Designing a minibinder against FliJ from Phycisphaerae

The binder covers a long, helical face of the flagellar protein FliJ, where leucines, valines, isoleucines and alanines lie among charged and polar side chains. It is a 63-residue minibinder that lays two helices against this surface. All structures and outcomes here are model predictions, not experimental results.

Target: MAKFVFQFEAVLKQRRAVERARQLAVASIERERLALEDAIREMQRQIVREKEDLREQLLAARDGARVDLRSVRLQAGASLDAVARTQRAVLQLAGVHSRLDAARLQLLDAATKRKSVEMLKERRFEEWKAEQAAIEGRMLDELSVMRAARKEESDVGGDS

Starting binder: MSKKSKTFERFKKNLKYQKEWVSKLFEKLEEIEEKGGDGEELIEILEEIDEKIEKSEEAAKKS

Computed backbone of the complex, before any changes:
Amino acid sequence: MAKFVFQFEAVLKQRRAVERARQLAVASIERERLALEDAIREMQRQIVREKEDLREQLLAARDGARVDLRSVRLQAGASLDAVARTQRAVLQLAGVHSRLDAARLQLLDAATKRKSVEMLKERRFEEWKAEQAAIEGRMLDELSVMRAARKEESDVGGDS
Amino acid sequence: MSKKSKTFERFKKNLKYQKEWVSKLFEKLEEIEEKGGDGEELIEILEEIDEKIEKSEEAAKKS
């Protein structure tokens, strides 16, 4: 009939909720990191392609001994712009790494705090079970004493 | 080393070579416009950078 009640159940529920929120934050930042890495790969591939296009243009011009310097300068400018965008994205990725490290530490802290309360609950439950067993044992002993006293009363009354 | 740490270092190294390539190209273009020259010097710049990039990418595949 007795029911185990953990005095800090609301605290445990709150710590589990905080831990779940930290897990979601880590996952969100991880997605941001992956998207940024993909963007950087694409920009770097674009720069490589632009370099290959420029090489082909220069090789084709060899036979005529004339280089279209304006076209070369325009292509180089596009690559410079792409390099600048890539540099900004790499700096953003460094910031994302810092945010991810911080979020992971927050998750570790939340997980540790949740585990501490879970261990306390486990300990309180074992203490409660031991107390219930002790109560049951005292009740059974009390009933046995009552049964023996009733039996002795019956035997004594039969003698008397 | 984490895989993301190696990826970040690779991005930085590739960026370094790409910045070097573009900077050398602009410097040579200015030189050709001032003093004369042909496109062969531009091709040599591209070939030098290609070799560095190929070596960097081969090293990254092994890690």

Each step makes one change to the binder and compares it with the working design, meaning the best so far.

Step 1. G36→N is predicted to make the binder bind no differently. This position is in the loop between the helices, and neither glycine nor asparagine makes steady contact with the target.

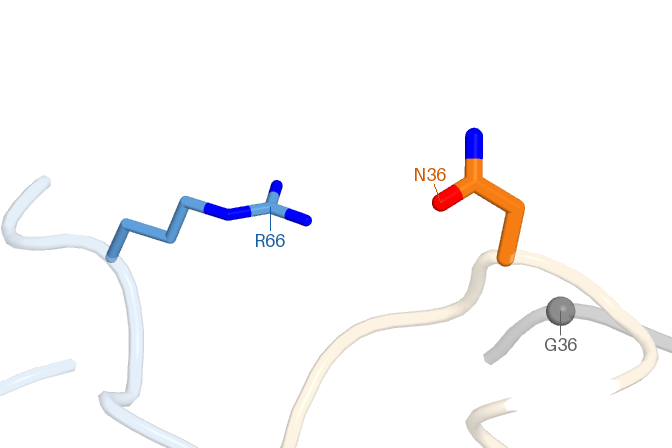
G36→N near target R66, with the old side chain gray, the new one orange and target residues blue. The close-ups each come from a single predicted structure, whose polar contacts are dashed; the text follows the consensus of the predictions, so the two can differ.

Step 2. With L15→I, the binder is expected to engage the target about as tightly as the working design does. The helix 1 leucine lies against target T86, Q87 and V90. Isoleucine keeps T86 and Q87 and trades V90 for V83, so the patch seems to accept either hydrophobic shape.

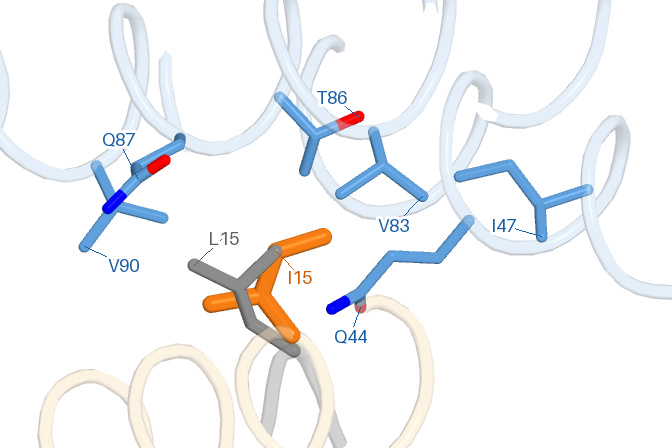
L15→I with target V83, T86, Q87 and V90.

Step 3. E33→Y does essentially nothing to predicted binding. The glutamate, late in helix 1, forms a salt bridge with target R73, whereas tyrosine rests against target R73 and L69. Packing may make up for the lost charge pair.

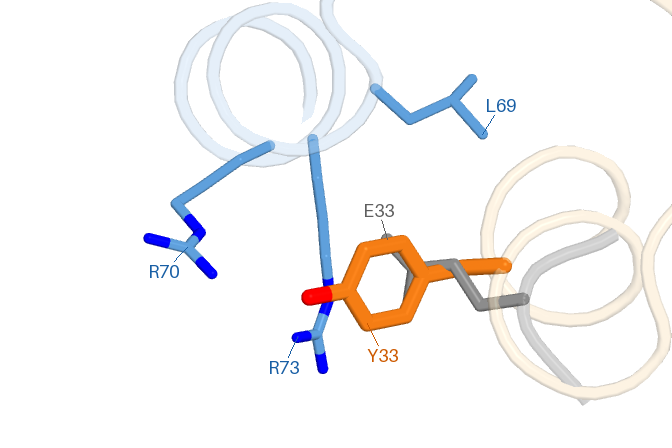
E33→Y with target L69, R70 and R73, the old binder laid onto the new pose.

Step 4. Q18→T leaves modelled binding about the same. Threonine still touches target I47 but gives up the glutamine's hydrogen bond to the backbone of target Q44, which suggests that bond is dispensable.

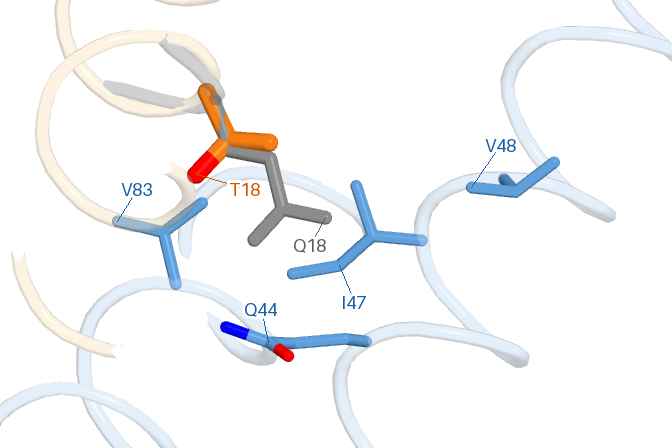
Q18→T with target Q44, I47, V48 and V83.

Step 5. The binder carrying F8→L is predicted to hold on as tightly as the working design. The ring, early in helix 1, covers target V90, L93, A94 and H97. Leucine no longer reaches V90, but binder K12 now does, perhaps compensating for the smaller side chain.

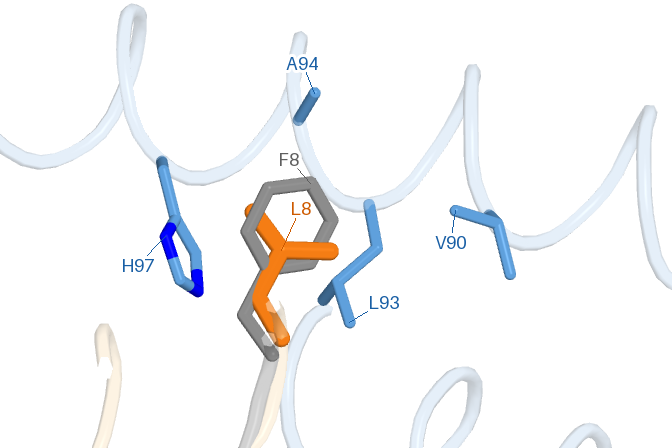
F8→L with target V90, L93, A94 and H97.

Step 6. F11→Y reduces predicted binding. Tyrosine keeps the phenylalanine's contacts with target E37, I40, R41, Q44 and L93, and even adds a hydrogen bond to R41. Elsewhere, binder F8 loses target H97 and binder L25 loses target A76. The hydroxyl may be awkward to accommodate, though the contacts don't settle the cause.

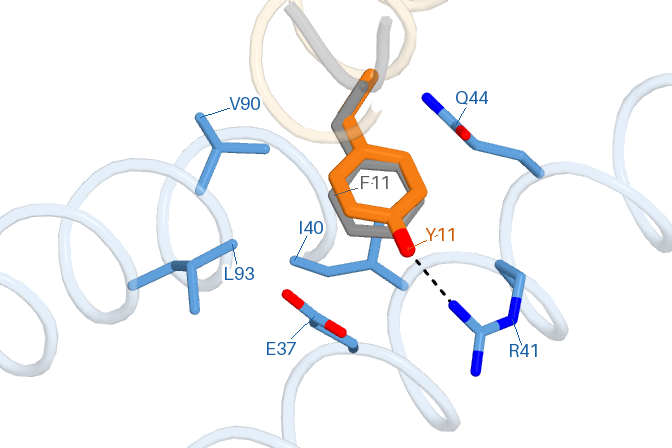
F11→Y with target E37, I40, R41, Q44 and L93.

Step 7. F26→W makes no real difference to computed binding. Phenylalanine in helix 1 sits over target A76, G77 and L80, and tryptophan swaps L80 for R73. Alanine and glycine present a low surface, which probably leaves room for the larger ring.

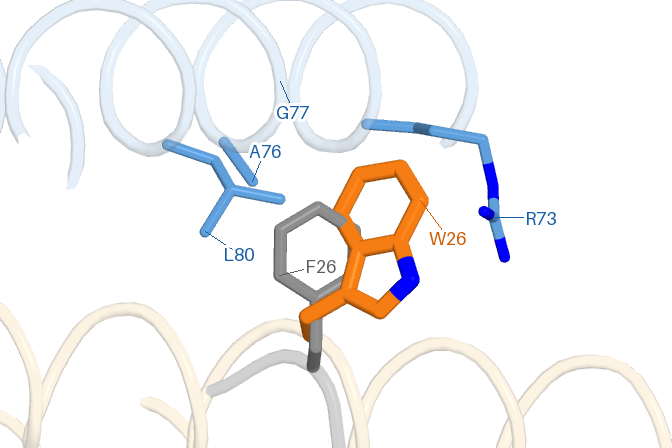
F26→W with target R73, A76, G77 and L80.

Step 8. With F26→Y, the expected grip matches that of the working design. Tyrosine stays on target A76 and G77 and lets go of L80. This site appears indifferent to which of these aromatic rings it gets.

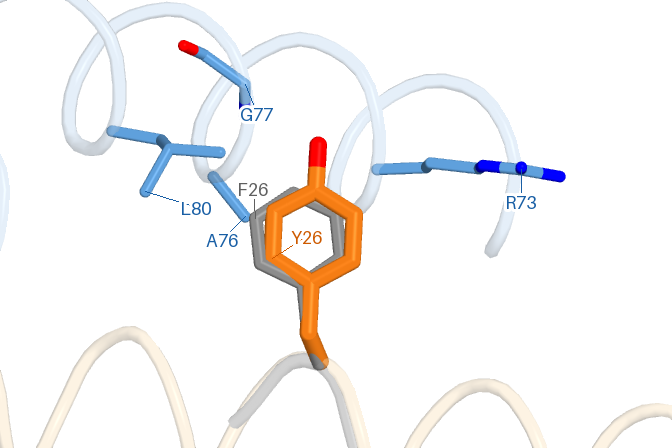
F26→Y with target R73, A76, G77 and L80.

Step 9. Q18→R has almost no effect on predicted binding. Like threonine, arginine keeps target I47 and drops the hydrogen bond to the backbone of target Q44. Position 18 seems tolerant of both size and charge.

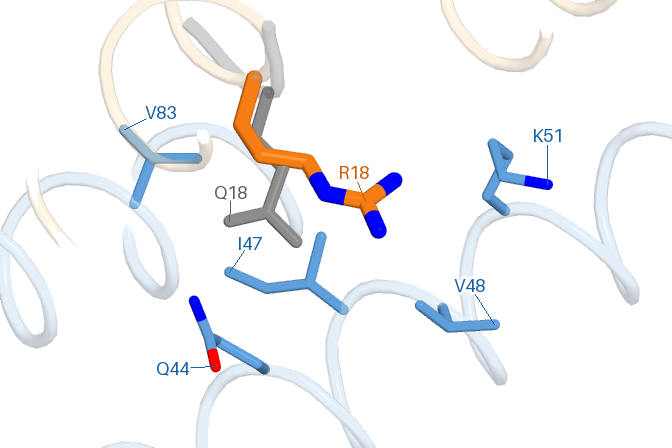
Q18→R with target Q44, I47, V48 and K51.

Step 10. W21→D is predicted to make binding worse. The tryptophan, midway along helix 1, spreads across target I47, K51 and S79, while aspartate makes no lasting contact. A nearby lysine might look like a partner for an acid, but the broad ring surface is apparently worth more.

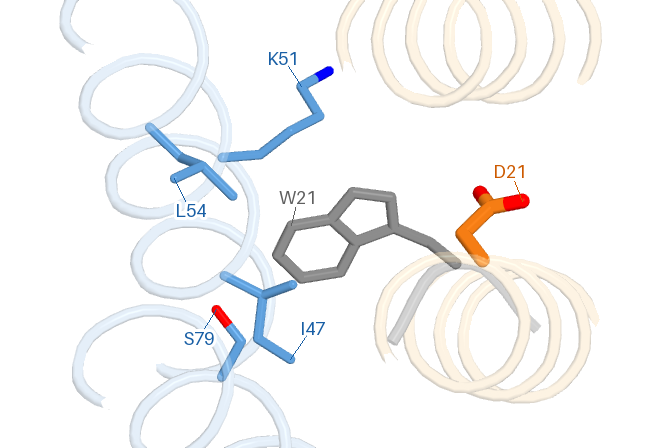
W21→D with target I47, K51, L54 and S79.

Step 11. The V22→R binder is expected to engage far less tightly than the working design. Valine tucks against target S79 and L80, but with arginine the binder cannot be placed reliably, so its contacts are unknown. A long, charged side chain probably cannot fit where the helices meet this closely.

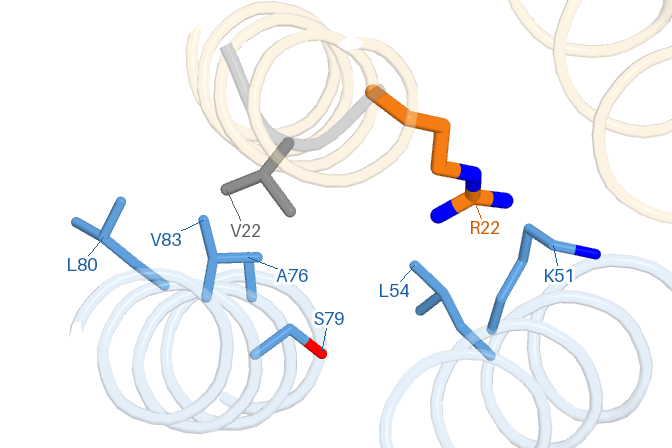
V22→R laid onto the earlier design's pose, with target A76, S79, L80 and V83.

Step 12. L46→M improves predicted binding. In helix 2, methionine touches the same target residues as leucine: K51, L54 and R55. Around it, binder W21 shifts from target S79 to L54, while binder F26 loses target G77 and binder I43 loses target R62. The flexible, unbranched chain may let W21 settle against L54. This becomes the working design.

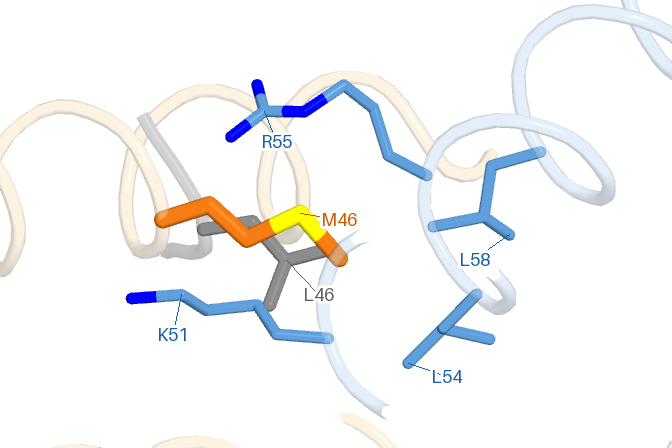
L46→M with target K51, L54, R55 and L58.

Step 13. K19→S makes the binder bind better in the model. The helix 1 lysine lies on target V83 and hydrogen-bonds to Q87, whereas serine only grazes them. Binder N14 gains packing and a hydrogen bond with target Q44, but that also happened in step 3 without benefit. Shedding a long, charged side chain may help the helix seat itself. S19 is carried forward with M46.

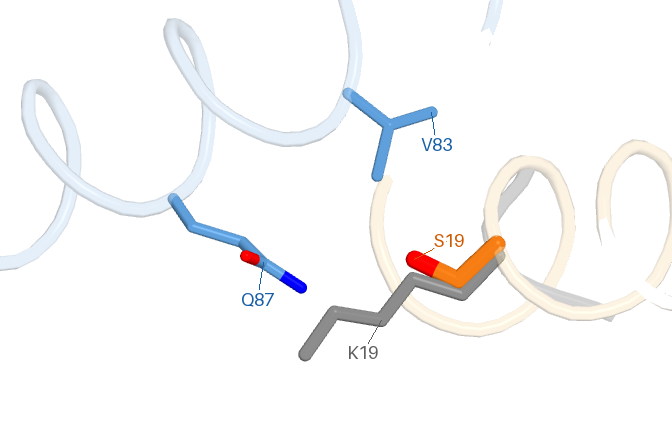
K19→S with target V83 and Q87.

Step 14. With L15→R, predicted binding is far weaker than for the working design. Leucine covers target T86, Q87 and V90, and the arginine variant has no trustworthy bound arrangement. Since isoleucine was tolerated, the likely problem is forcing a bulky charge into a site suited to a compact hydrophobe.

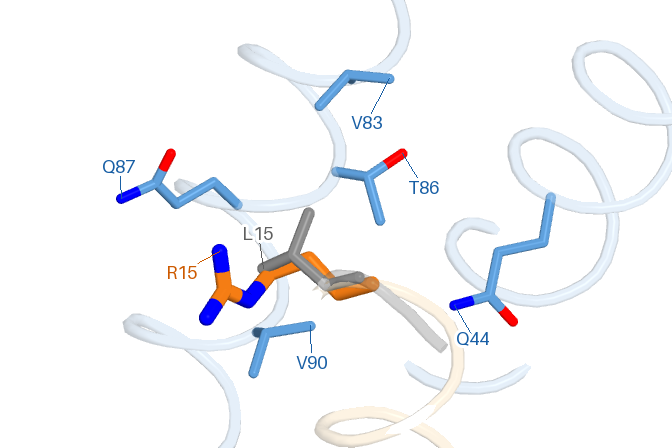
L15→R with target V83, T86, Q87 and V90.

Step 15. W21→F lowers expected binding. Tryptophan now spans target K51 and L54, and phenylalanine reaches only K51. Together with the aspartate result, this suggests that the position needs tryptophan's reach, and that being aromatic is not enough.

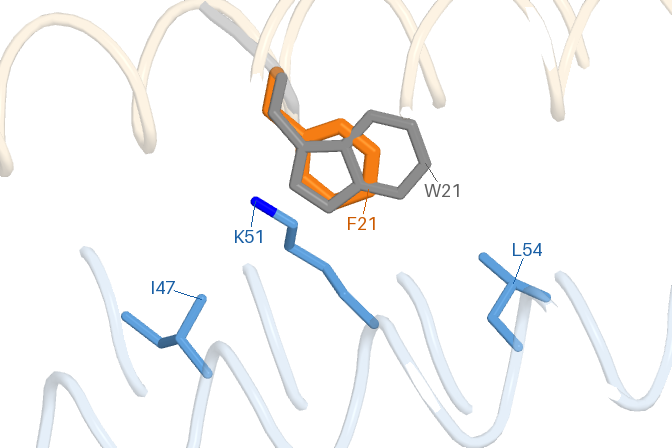
W21→F with target I47, K51 and L54.

Step 16. S56→V leaves predicted binding essentially unchanged. Neither side chain at this helix 2 position holds any contact with the target, so the added hydrophobic surface has nothing to cover there.

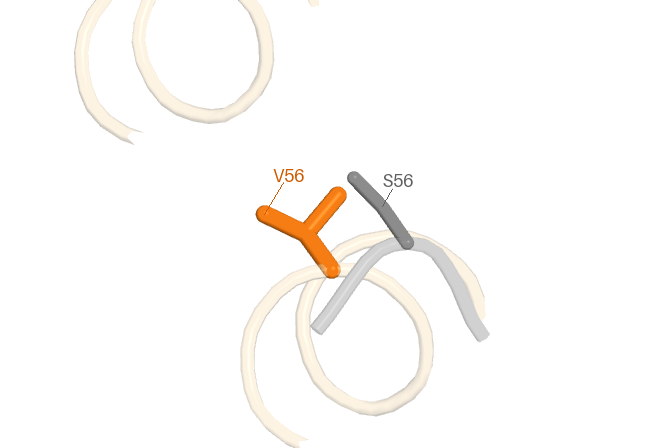
S56→V, with no target residue close enough to draw.

Step 17. The binder bearing L25→I is predicted to engage much less tightly than the working design. The helix 1 leucine bridges target L54 and A76, while isoleucine misses L54 and only skims A76. Binder W21 also loses target L54, and binder N14 loses target Q44. Branching next to the backbone probably shortens the useful reach and disturbs the neighboring packing.

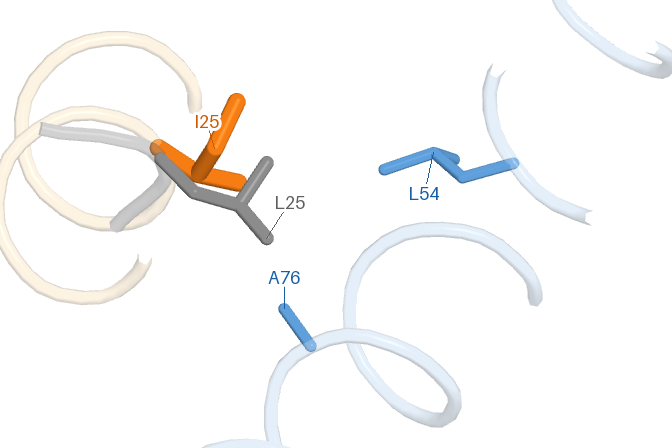
L25→I with target L54 and A76.

The best design overall carries K19→S + L46→M. It is predicted to bind far better than the starting binder, and its interface is modelled with confidence.

Final binder: MSKKSKTFERFKKNLKYQSEWVSKLFEKLEEIEEKGGDGEELIEIMEEIDEKIEKSEEAAKKS

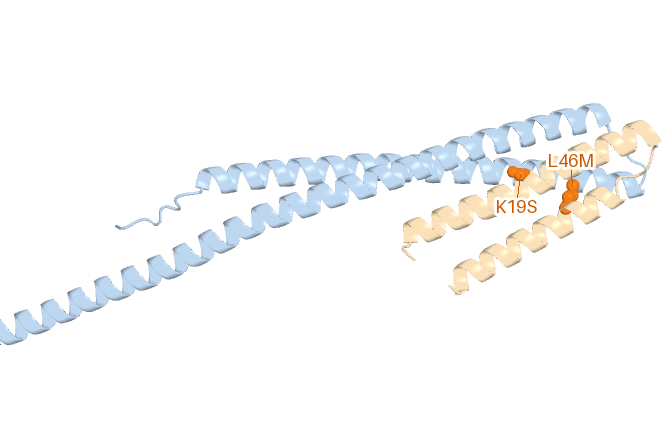
The final complex, target pale blue and binder pale orange, with the side chains changed by K19→S + L46→M as orange spheres.

The predictions favor a well-fitted hydrophobic stripe along binder helix 1. That means phenylalanine at 11 against target I40 and L93, leucine or isoleucine at 15 by target T86 and Q87, and a compact residue like valine at 22 on target S79 and L80. Around target L54, they favor binder W21 and L25, joined by M46 from helix 2. Serine is preferred to lysine at binder position 19.

There is more latitude elsewhere on the binder. Position 8 takes phenylalanine or leucine, 26 takes any of the aromatics tried, and 18, 33, 36 and 56 tolerated their changes. Binder E40, E47 and D50 pair with target R62, R55 and K51, respectively, though their contribution is untested.

The predictions argue most strongly against arginine at binder position 15 or 22 and isoleucine at 25. They also disfavor shrinking W21 or adding a hydroxyl to F11.